# Designing a minibinder for a MarR-family regulator

The target is a MarR-family DNA-binding transcriptional regulator from Actinomycetes, possibly a single domain of it.

Target sequence: MRDVDLDCLHLIVRNGPFSPSALAKAAGLPPATVTGVLDRLEKGGWIVRERDGADRRAIQVRIVPERGADVLRQFRGMITAVEDICGSYSPEQLEVIADFLRRTAEAGAGEAERLSR

Starting binder sequence: SKRRRKLTRTIILEIFKNQLNLLKILKKENEDSEDEELLESIEDLKDIPAFGLEMLEDLYDEEEDDD

Structure prediction before any mutation:
């Protein structure tokens, strides 16, 4: 999923459903770019394009709700395990751990940015 | 406690950010590959933590506003 695809998916989750033209306006993207985004998101199972029964030209883009639930289900085990681990540390220790993880995330983001140039 | 809960949530979010950064590096290292299955697999792996991070940030922000 490209960064632009994720941005559009987020808009559809929060503010959908959208027509393709409404999504293009909301995202500030050209119509051809939106077409590519929707093709990739539909291939990934994140969205469907549905025709309005009353107006066959009216296409609505909506999230596939089960896809989001699958993502959360996949992470639930890890989240629960981390919560349990954190329960064995004091708040002061958790502050140190959080600071360390923040610093490693910043270093990793900096390396990813360097490679994208 | 609220402090512990907030710190634990921060830790979870930072773990996802670290995972996503590694997958972005992997994508960049392989972007010119002719192996379409590899490229698709990297994108699929990246999609999960990217979407999970966005959903968790939204959920955690909403809960903090309620407090």
């Amino acid at each position: 999923m490209r960064d632009v695809d994720l941005d559009c998916l987020h808009l559809i989750v929060r503010n959908g459903p959208f027509s393709p033209s409404a999504l293009a306006k909301a995202a500030g993207l050209p119509p051809a770019t939106v077409t590519g985004v929707l093709d990739r998101l539909e291939k990934g199972g994140w969205i469907v394009r549905e025709r309005d029964g009353a107006d066959r030209r009216a296409i609505q883009v909506r999230i596939v709700p089960e896809r989001g639930a699958d993502v959360l289900r996949q992470f639930r085990g890890m989240i629960t395990a981390v919560e349990d681990i954190c329960g064995s540390y004091s708040p002061e220790q958790l502050e140190v751990i959080a600071d360390f993880l923040r610093r490693t995330a910043e270093a990793g983001a900096g390396e990813a940015e360097r490679l994208s140039r | 406690s609220k402090r512990r809960r907030k710190l634990t949530r921060t830790i979870i979010l930072e773990i996802f950010k670290n995972q996503l950064n590694l997958l972005k590096i992997l994508k960049k290292e392989n972007e010119d590959s002719e192996d379409e299955e590899l490229l698709e697999s990297i994108e699929d792996l990246k999609d999960i933590p990217a979407f999970g991070l966005e959903m968790l940030e939204d959920l955690y922000d909403e809960e903090e506003d309620d407090d």

Nothing here was tested at the bench: every structure and every effect on binding is a computed prediction.

## Trial 1: L7S+K28T

What happens when L7S+K28T places small polar side chains in the binder's first helix? The pair is predicted to be severely damaging, so the parent sequence, meaning the best design so far, remains the starting one.

In the parent, binder L7 rests against target P91, L94 and E95, while binder K28 lies along target L115 and S116. The variant cannot be placed reliably on the target. Losing leucine's nonpolar bulk is a plausible cause, but either substitution could be responsible.

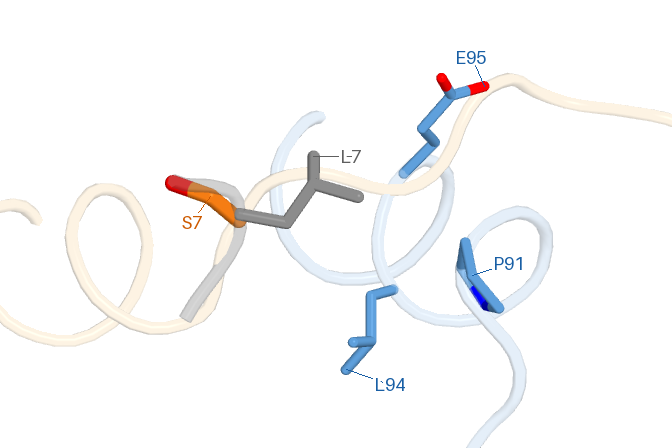
L7S is overlaid on the starting design's pose beside target P91, L94 and E95, with the old side chain gray, the new one orange and target residues blue. Here and below, any dashes link polar atoms that lie close in one sampled model; a bond that most other predictions lack is treated as absent in the text.

## Trial 2: L7I+E40K

How does the binder respond to an isomer swap and a charge reversal, L7I+E40K? Both are predicted to be tolerated, with no real change, and the parent sequence stays.

Binder I7 meets the same target P91, L94 and E95 as leucine did, suggesting that either branched hydrocarbon fits. Binder position 40, in the second helix, has no lasting contact with either charge.

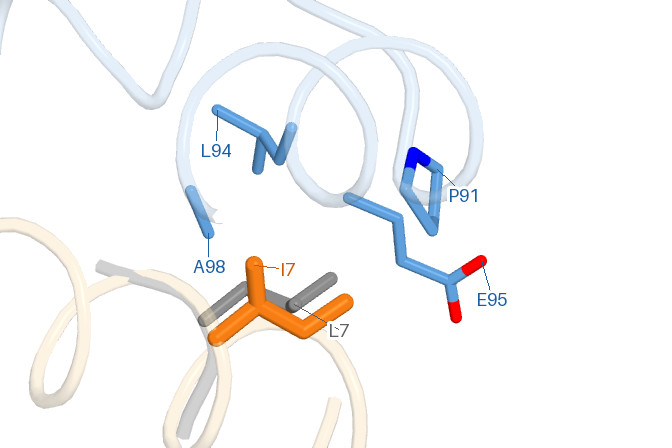
L7I is shown with target P91, L94, E95 and A98.

## Trial 3: I12F+E29D+I48Y

What do two aromatic rings and a shorter acid do in I12F+E29D+I48Y? The combination is predicted to be damaging and is dropped.

Binder F12 keeps isoleucine's contacts with target I79 and V82 and adds M78. Binder I48 sat against target F75, whereas tyrosine only skims it and nearby R67, V71 and Q74. Binder position 29 stays off the target. Elsewhere, binder F51 loses target V71 and binder L56 loses target I79, so one or both rings may be nudging the second helix out of place.

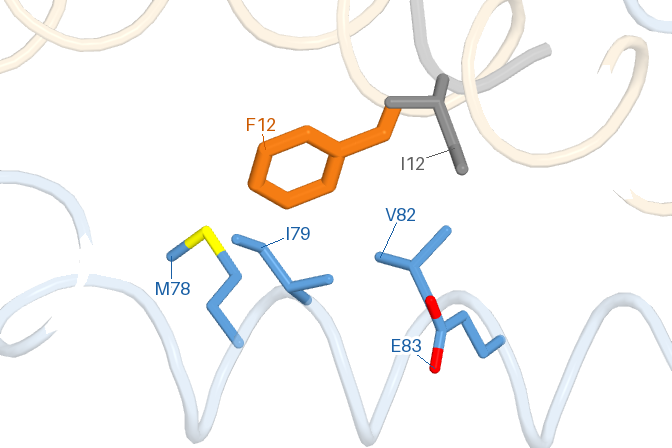
I12F is shown with target M78, I79, V82 and E83.

## Trial 4: R3Y+I15V

Does R3Y+I15V shift the balance? It is predicted to be tolerated but brings no gain, and is not kept.

Binder R3 touches target P91 and forms salt bridges with E92 and E95; tyrosine instead leans on E95 and hydrogen-bonds to it. Binder V15 gives up isoleucine's contact with target V82 and just grazes L101. The salt bridges seem replaceable, perhaps because water competes for charges at the edge of an interface.

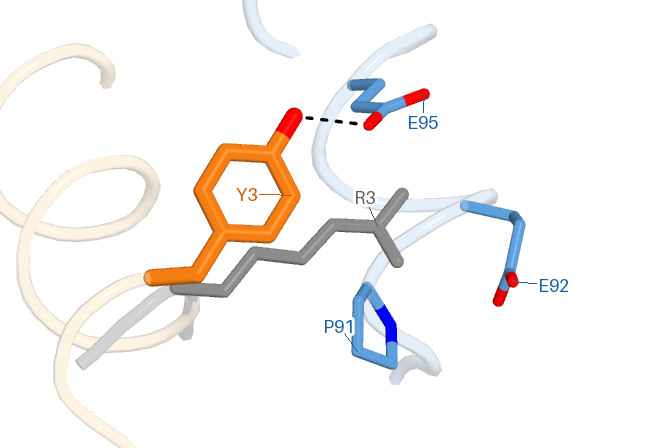
R3Y is shown with target P91, E92 and E95.

## Trial 5: E43D+D47K

What comes of altering two acids in the second helix with E43D+D47K? The prediction is that they are tolerated, leaving the parent sequence as it is.

Binder E43 and D47 both hydrogen-bond to the backbone of target M1. Neither replacement does, although K47 still lies against that residue. The salt bridge from binder D58 to target R14 also disappears. These polar links apparently contribute little.

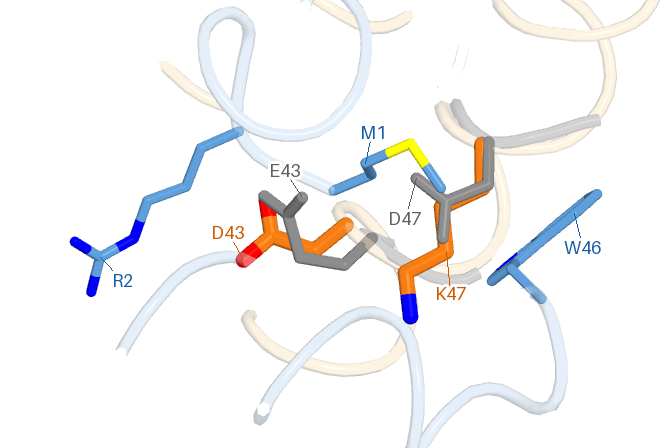
D47K and E43D are shown with target M1, R2 and W46.

## Trial 6: F51I+G52L

Suppose one side chain shrinks while its neighbor grows, as in F51I+G52L? This pair is predicted to be advantageous, and the variant becomes the parent sequence.

Binder F51 reached target L9, V13, W46 and V71; isoleucine keeps W46 and turns to M1 and L6. Binder G52 hardly met target V71, but leucine nestles against V71, L72 and F75, while binder P49 loses its contact with target F75. Leucine plausibly fills a hydrophobic gap, and it favors a helix more than glycine does. The two contributions cannot be separated.

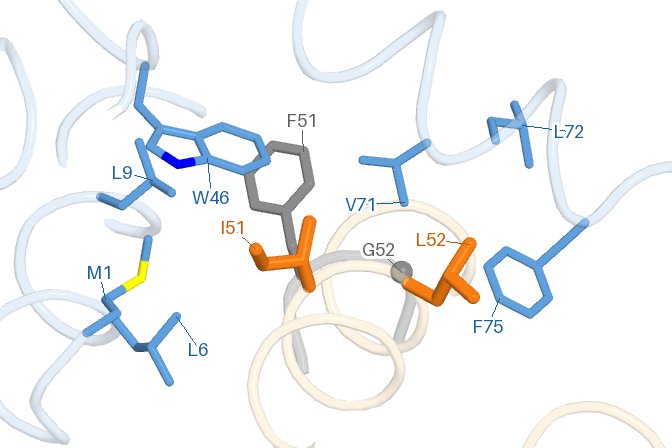
F51I and G52L are shown with target M1, L6, L9, W46, V71, L72 and F75.

## Trial 7: R4K+E14Q

How do two conservative substitutions, R4K+E14Q, fare? Together they are predicted to be damaging, and neither is retained.

Binder R4 hydrogen-bonds to the backbone of target C86 and Y89; lysine bonds to G87 and Y89, and both touch L94. Binder Q14 stays against target L101 and R102 but lacks glutamate's charge. Binder N18 also loses its bond to the backbone of target L101, and binder K46 its salt bridge to target D3. These modest shifts do not single out a cause.

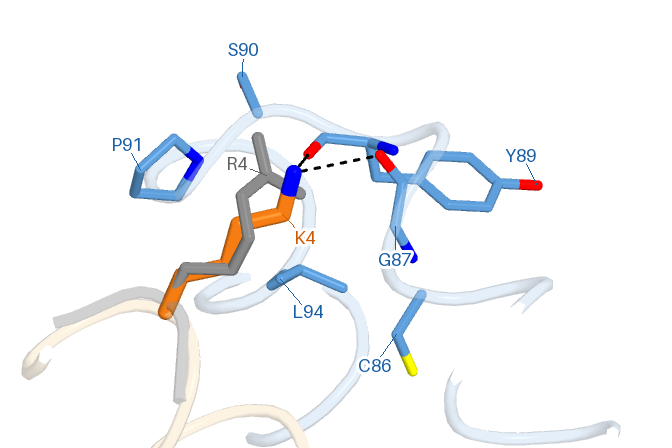
R4K is shown with target C86, G87, Y89, S90, P91 and L94.

## Trial 8: I12F+N18W

What if the first helix takes two aromatics, I12F+N18W? Here the predicted effect is heavily damaging: no dependable complex emerges, and the parent sequence stands.

In the parent, binder I12 contacts target I79, V82 and E83. Binder N18 hydrogen-bonds to target T104 and to the backbone of L101 and A105. Tryptophan is much larger and is unlikely to reproduce that network. However, I12F also appeared in the setback of trial 3, so the blame may be shared.

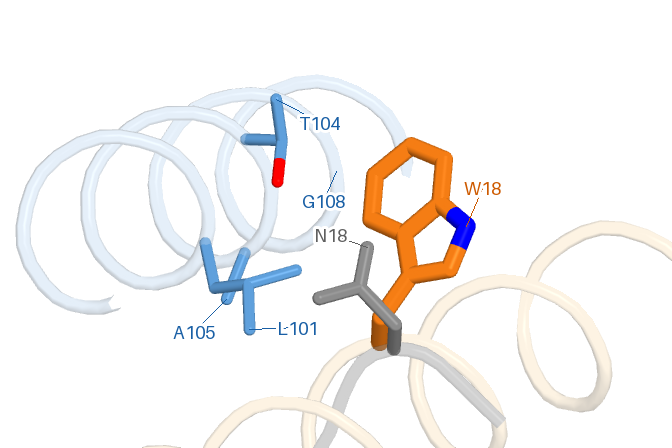
N18W is shown with target L101, T104, A105 and G108.

## Trial 9: R4Q+K28E+E29L

What follows when R4Q+K28E+E29L reshuffles the first helix's charges? All three are predicted to be tolerated as a set, without improvement, and are left behind.

Binder Q4 preserves arginine's bonds to the backbone of target C86 and Y89, so a positive charge seems unnecessary there. Binder E28 loses lysine's bond to the backbone of target L115 but still touches L115 and S116. Binder position 29 meets target L115 as either glutamate or leucine.

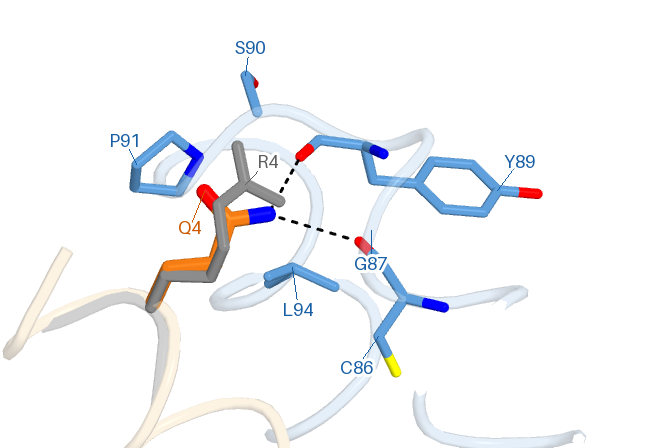
R4Q is shown with target C86, G87, Y89, S90, P91 and L94.

## Trial 10: I11F+Y60F

What is the effect of two phenylalanines, I11F+Y60F? They are predicted to be very damaging and are discarded, the variant having no trustworthy binding pose.

Binder I11 sits in a hydrophobic pocket made of target C86, L94, I97, A98 and L101, while binder Y60 has no stable contact. A rigid ring overfilling that pocket is the likelier explanation, though Y60F is not tested alone.

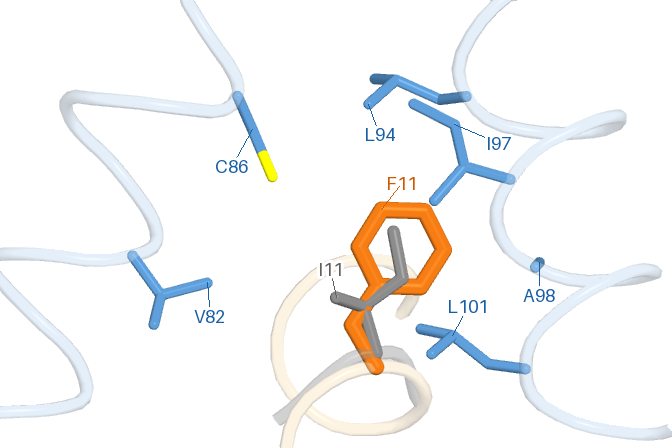
I11F is shown with target V82, C86, L94, I97, A98 and L101.

## Trial 11: K28A+M55L+D58H

Where does K28A+M55L+D58H take the design? It is predicted to be advantageous, and all three substitutions enter the parent sequence.

Binder A28 keeps only a contact with target L115, giving up S116 and the backbone hydrogen bond. Binder L55 adds target V71 to methionine's G68 and L72. Binder H58 leaves aspartate's salt bridge with target R14 and settles against V13. Better nonpolar contact along the second helix may explain the gain, even though binder I12 loses target I79 and binder L52 loses target L72. No single substitution can be credited.

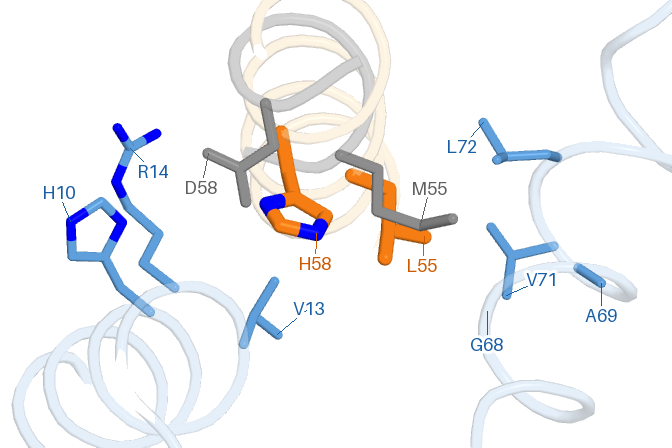
M55L and D58H are shown with target H10, V13, R14, G68, A69, V71 and L72.

## Trial 12: L7G+E43K+K46S

How does L7G+E43K+K46S compare with this parent sequence? It is predicted to be strongly damaging and goes no further.

Glycine at binder position 7 only brushes target L94, where leucine covered P91, L94 and E95. Binder position 43 remains marginal beside target M1, and binder S46 loses lysine's salt bridge to target D3. That bridge also vanished in trial 9 without harm, which points toward position 7: isoleucine is tolerated there, whereas serine and glycine both accompany large losses.

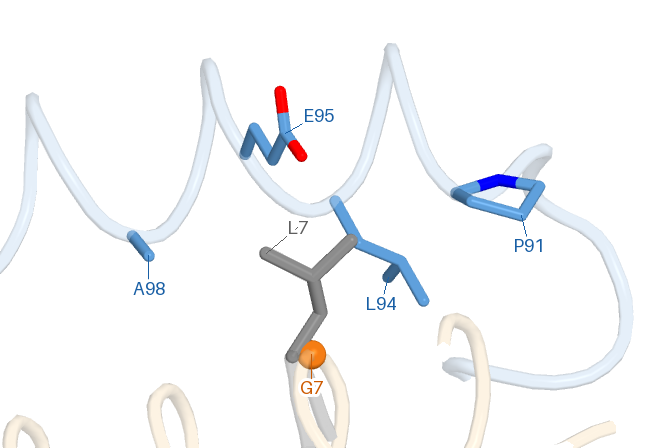
L7G is shown with target P91, L94, E95 and A98.

## Trial 13: T8R+L55H

What does T8R+L55H do, with one substitution in each helix? The result is predicted to be damaging, so the parent sequence is unchanged.

Binder R8 touches target E83 and C86 as threonine did, without forming a salt bridge. Binder H55 retains target G68 and L72 but loses V71. A polar ring may suit this greasy patch less well than leucine or methionine, although arginine could contribute. Contacts gained by binder I12, I51 and L52 do not compensate.

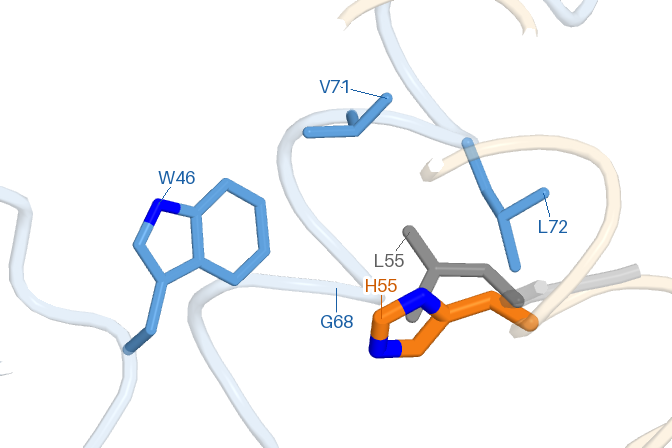
L55H is shown with target W46, G68, V71 and L72.

## Trial 14: E54I+D65K

What happens when E54I+D65K removes two acids from the second helix? The prediction is advantageous, and this variant takes over as the parent sequence.

Binder E54 hydrogen-bonded to target H10. Isoleucine forfeits that bond but lies against both H10 and V13, extending the nonpolar face. Binder position 65 makes no persistent contact before or after. E54I offers the more direct explanation, but an effect of overall charge from D65K cannot be excluded.

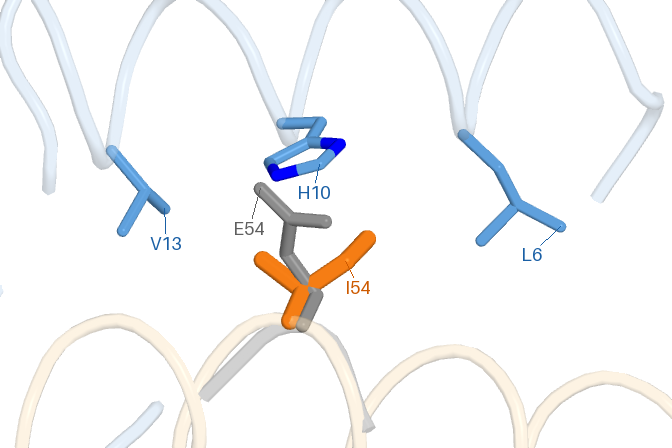
E54I is shown with target L6, H10 and V13.

## Trial 15: E14D+A28G+L56Y

Two side chains shorten and one grows in E14D+A28G+L56Y; with what result? The trio is predicted to be damaging and is set aside.

Binder D14 still meets target L101 but no longer reaches R102. Binder G28 almost loses alanine's contact with target L115, and glycine may loosen the helix. Binder Y56 keeps target I79 but loses leucine's contact with L72. As in trial 7, binder N18 loses its bond to the backbone of target L101. Any of the three substitutions could matter.

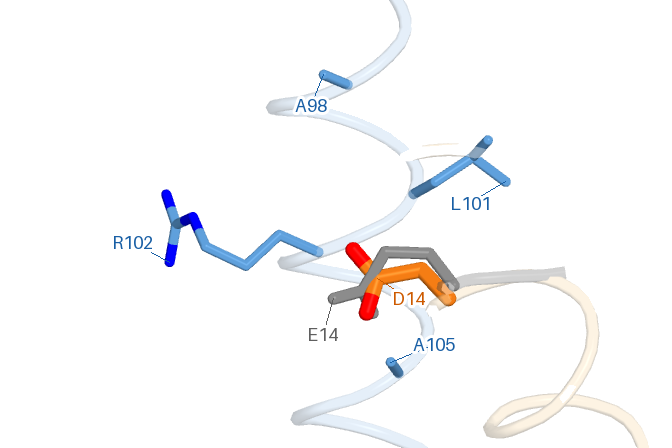
E14D is shown with target A98, L101, R102 and A105.

## Trial 16: I12T+I48K+L59I

What about replacing three hydrophobic residues with I12T+I48K+L59I? This is predicted to be tolerated, level with the parent sequence, which is kept.

Binder T12 has only a faint hold on isoleucine's partners, target I79 and V82, but binder F16 gains target F75 and I79, perhaps compensating. Binder K48 preserves the contact with target F75, presumably through its hydrocarbon stem, and adds a hydrogen bond to Q74. Binder I59 meets target L72 more fully than leucine did.

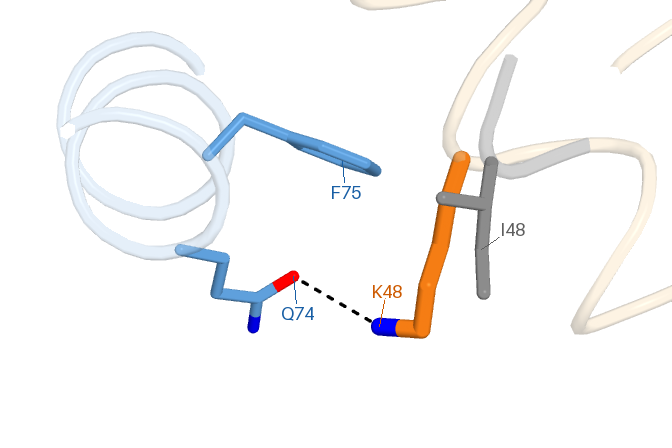
I48K is shown with target Q74 and F75.

## Trial 17: E31K+L59I

Does pairing a loop substitution with a helix one, E31K+L59I, make a difference? No net change is predicted: the pair is tolerated but not adopted.

Binder E31 had no regular partner, whereas lysine hydrogen-bonds to the backbone of target L115 and R117. Binder I59, like leucine, scarcely reaches target L72 this time. Bonds to a chain end, which is often mobile and wet, may be worth little.

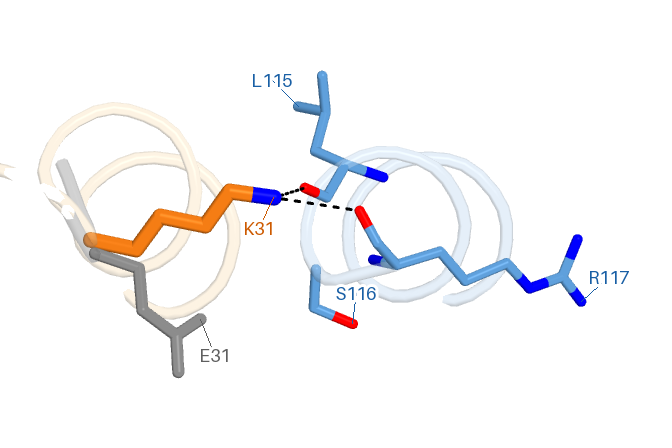
E31K is shown with target L115, S116 and R117.

## Trial 18: R4I+I15F+E36K

How does the design take R4I+I15F+E36K? These substitutions are predicted to be tolerated, with no advantage to carry forward.

Binder I4 loses arginine's backbone hydrogen bonds but lies against target P91 and L94, so nonpolar contact may stand in for them. Binder F15 trades target V82 for M78. Binder position 36 stays clear of the target.

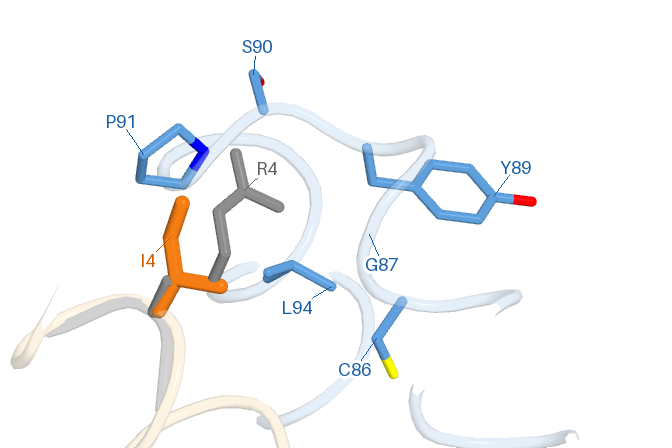
R4I is shown with target C86, G87, Y89, S90, P91 and L94.

## Trial 19: R4Y+T8F+E14Y

What do three aromatics, R4Y+T8F+E14Y, bring to the first helix? They are predicted to be tolerated, neither helping nor hurting overall, and the parent sequence stays.

Binder Y4 replaces arginine's hydrogen bonds with contacts to target C86, G87 and L94. Binder F8 keeps target E83 and exchanges C86 for V82. Binder Y14 retains target L101 and R102 and adds A105, so a negative charge is evidently not essential there. These positions seem to have room for rings.

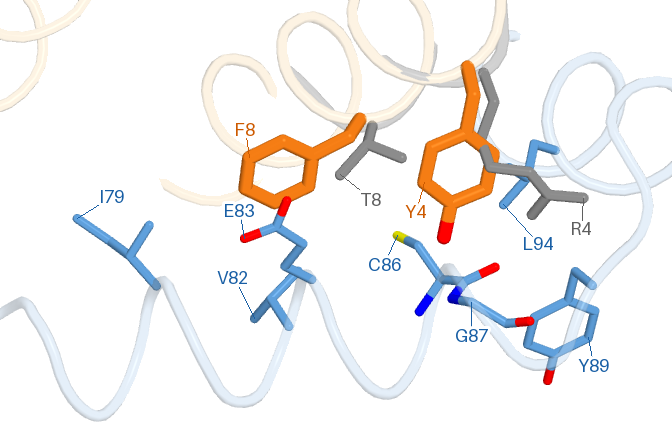
R4Y and T8F are shown with target I79, V82, E83, C86, G87, Y89 and L94.

## What does this target want from a binder?

The best design comes from trial 14 and carries K28A+F51I+G52L+E54I+M55L+D58H+D65K. It is predicted to be far better than the starting design, with a confidently modelled interface.

Final binder sequence: SKRRRKLTRTIILEIFKNQLNLLKILKAENEDSEDEELLESIEDLKDIPAILLILLEHLYDEEEKDD

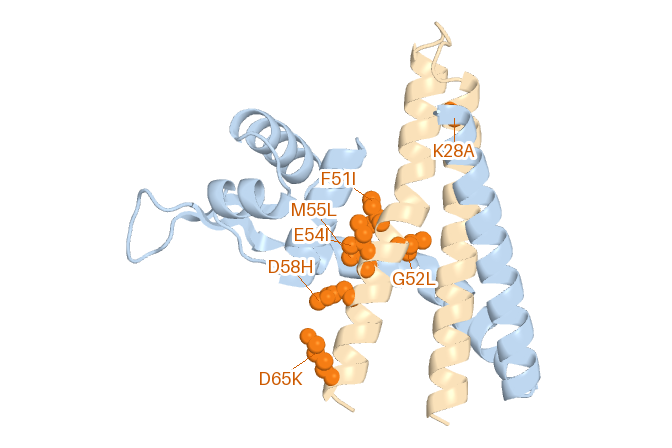
The final complex is shown with the target pale blue, the binder pale orange and side chains that differ from the start as orange spheres.

On the binder's first helix, the predictions favor leucine or isoleucine at position 7 against target P91, L94 and E95, isoleucine at 11 in the pocket around target L94, I97 and L101, and asparagine at 18 bonding to target T104 and the nearby backbone. Binder positions 3, 4, 8, 15 and 28 accept varied side chains, and position 14 accepts glutamate or tyrosine.

On the second helix, they favor a continuous aliphatic face: binder I51 against target M1 and W46, I54 against target H10 and V13, and L52 and L55 over target G68, V71, L72 and F75, with binder H58 beside target V13. Every predicted gain includes added nonpolar contact here, while peripheral salt bridges and hydrogen bonds often come and go with little effect.

The predictions argue against serine or glycine at binder position 7, large rings at 11, 12 and 18, and, more tentatively, histidine at 55 and tyrosine at 48 or 56. Because every trial combines substitutions, each of these preferences remains an inference.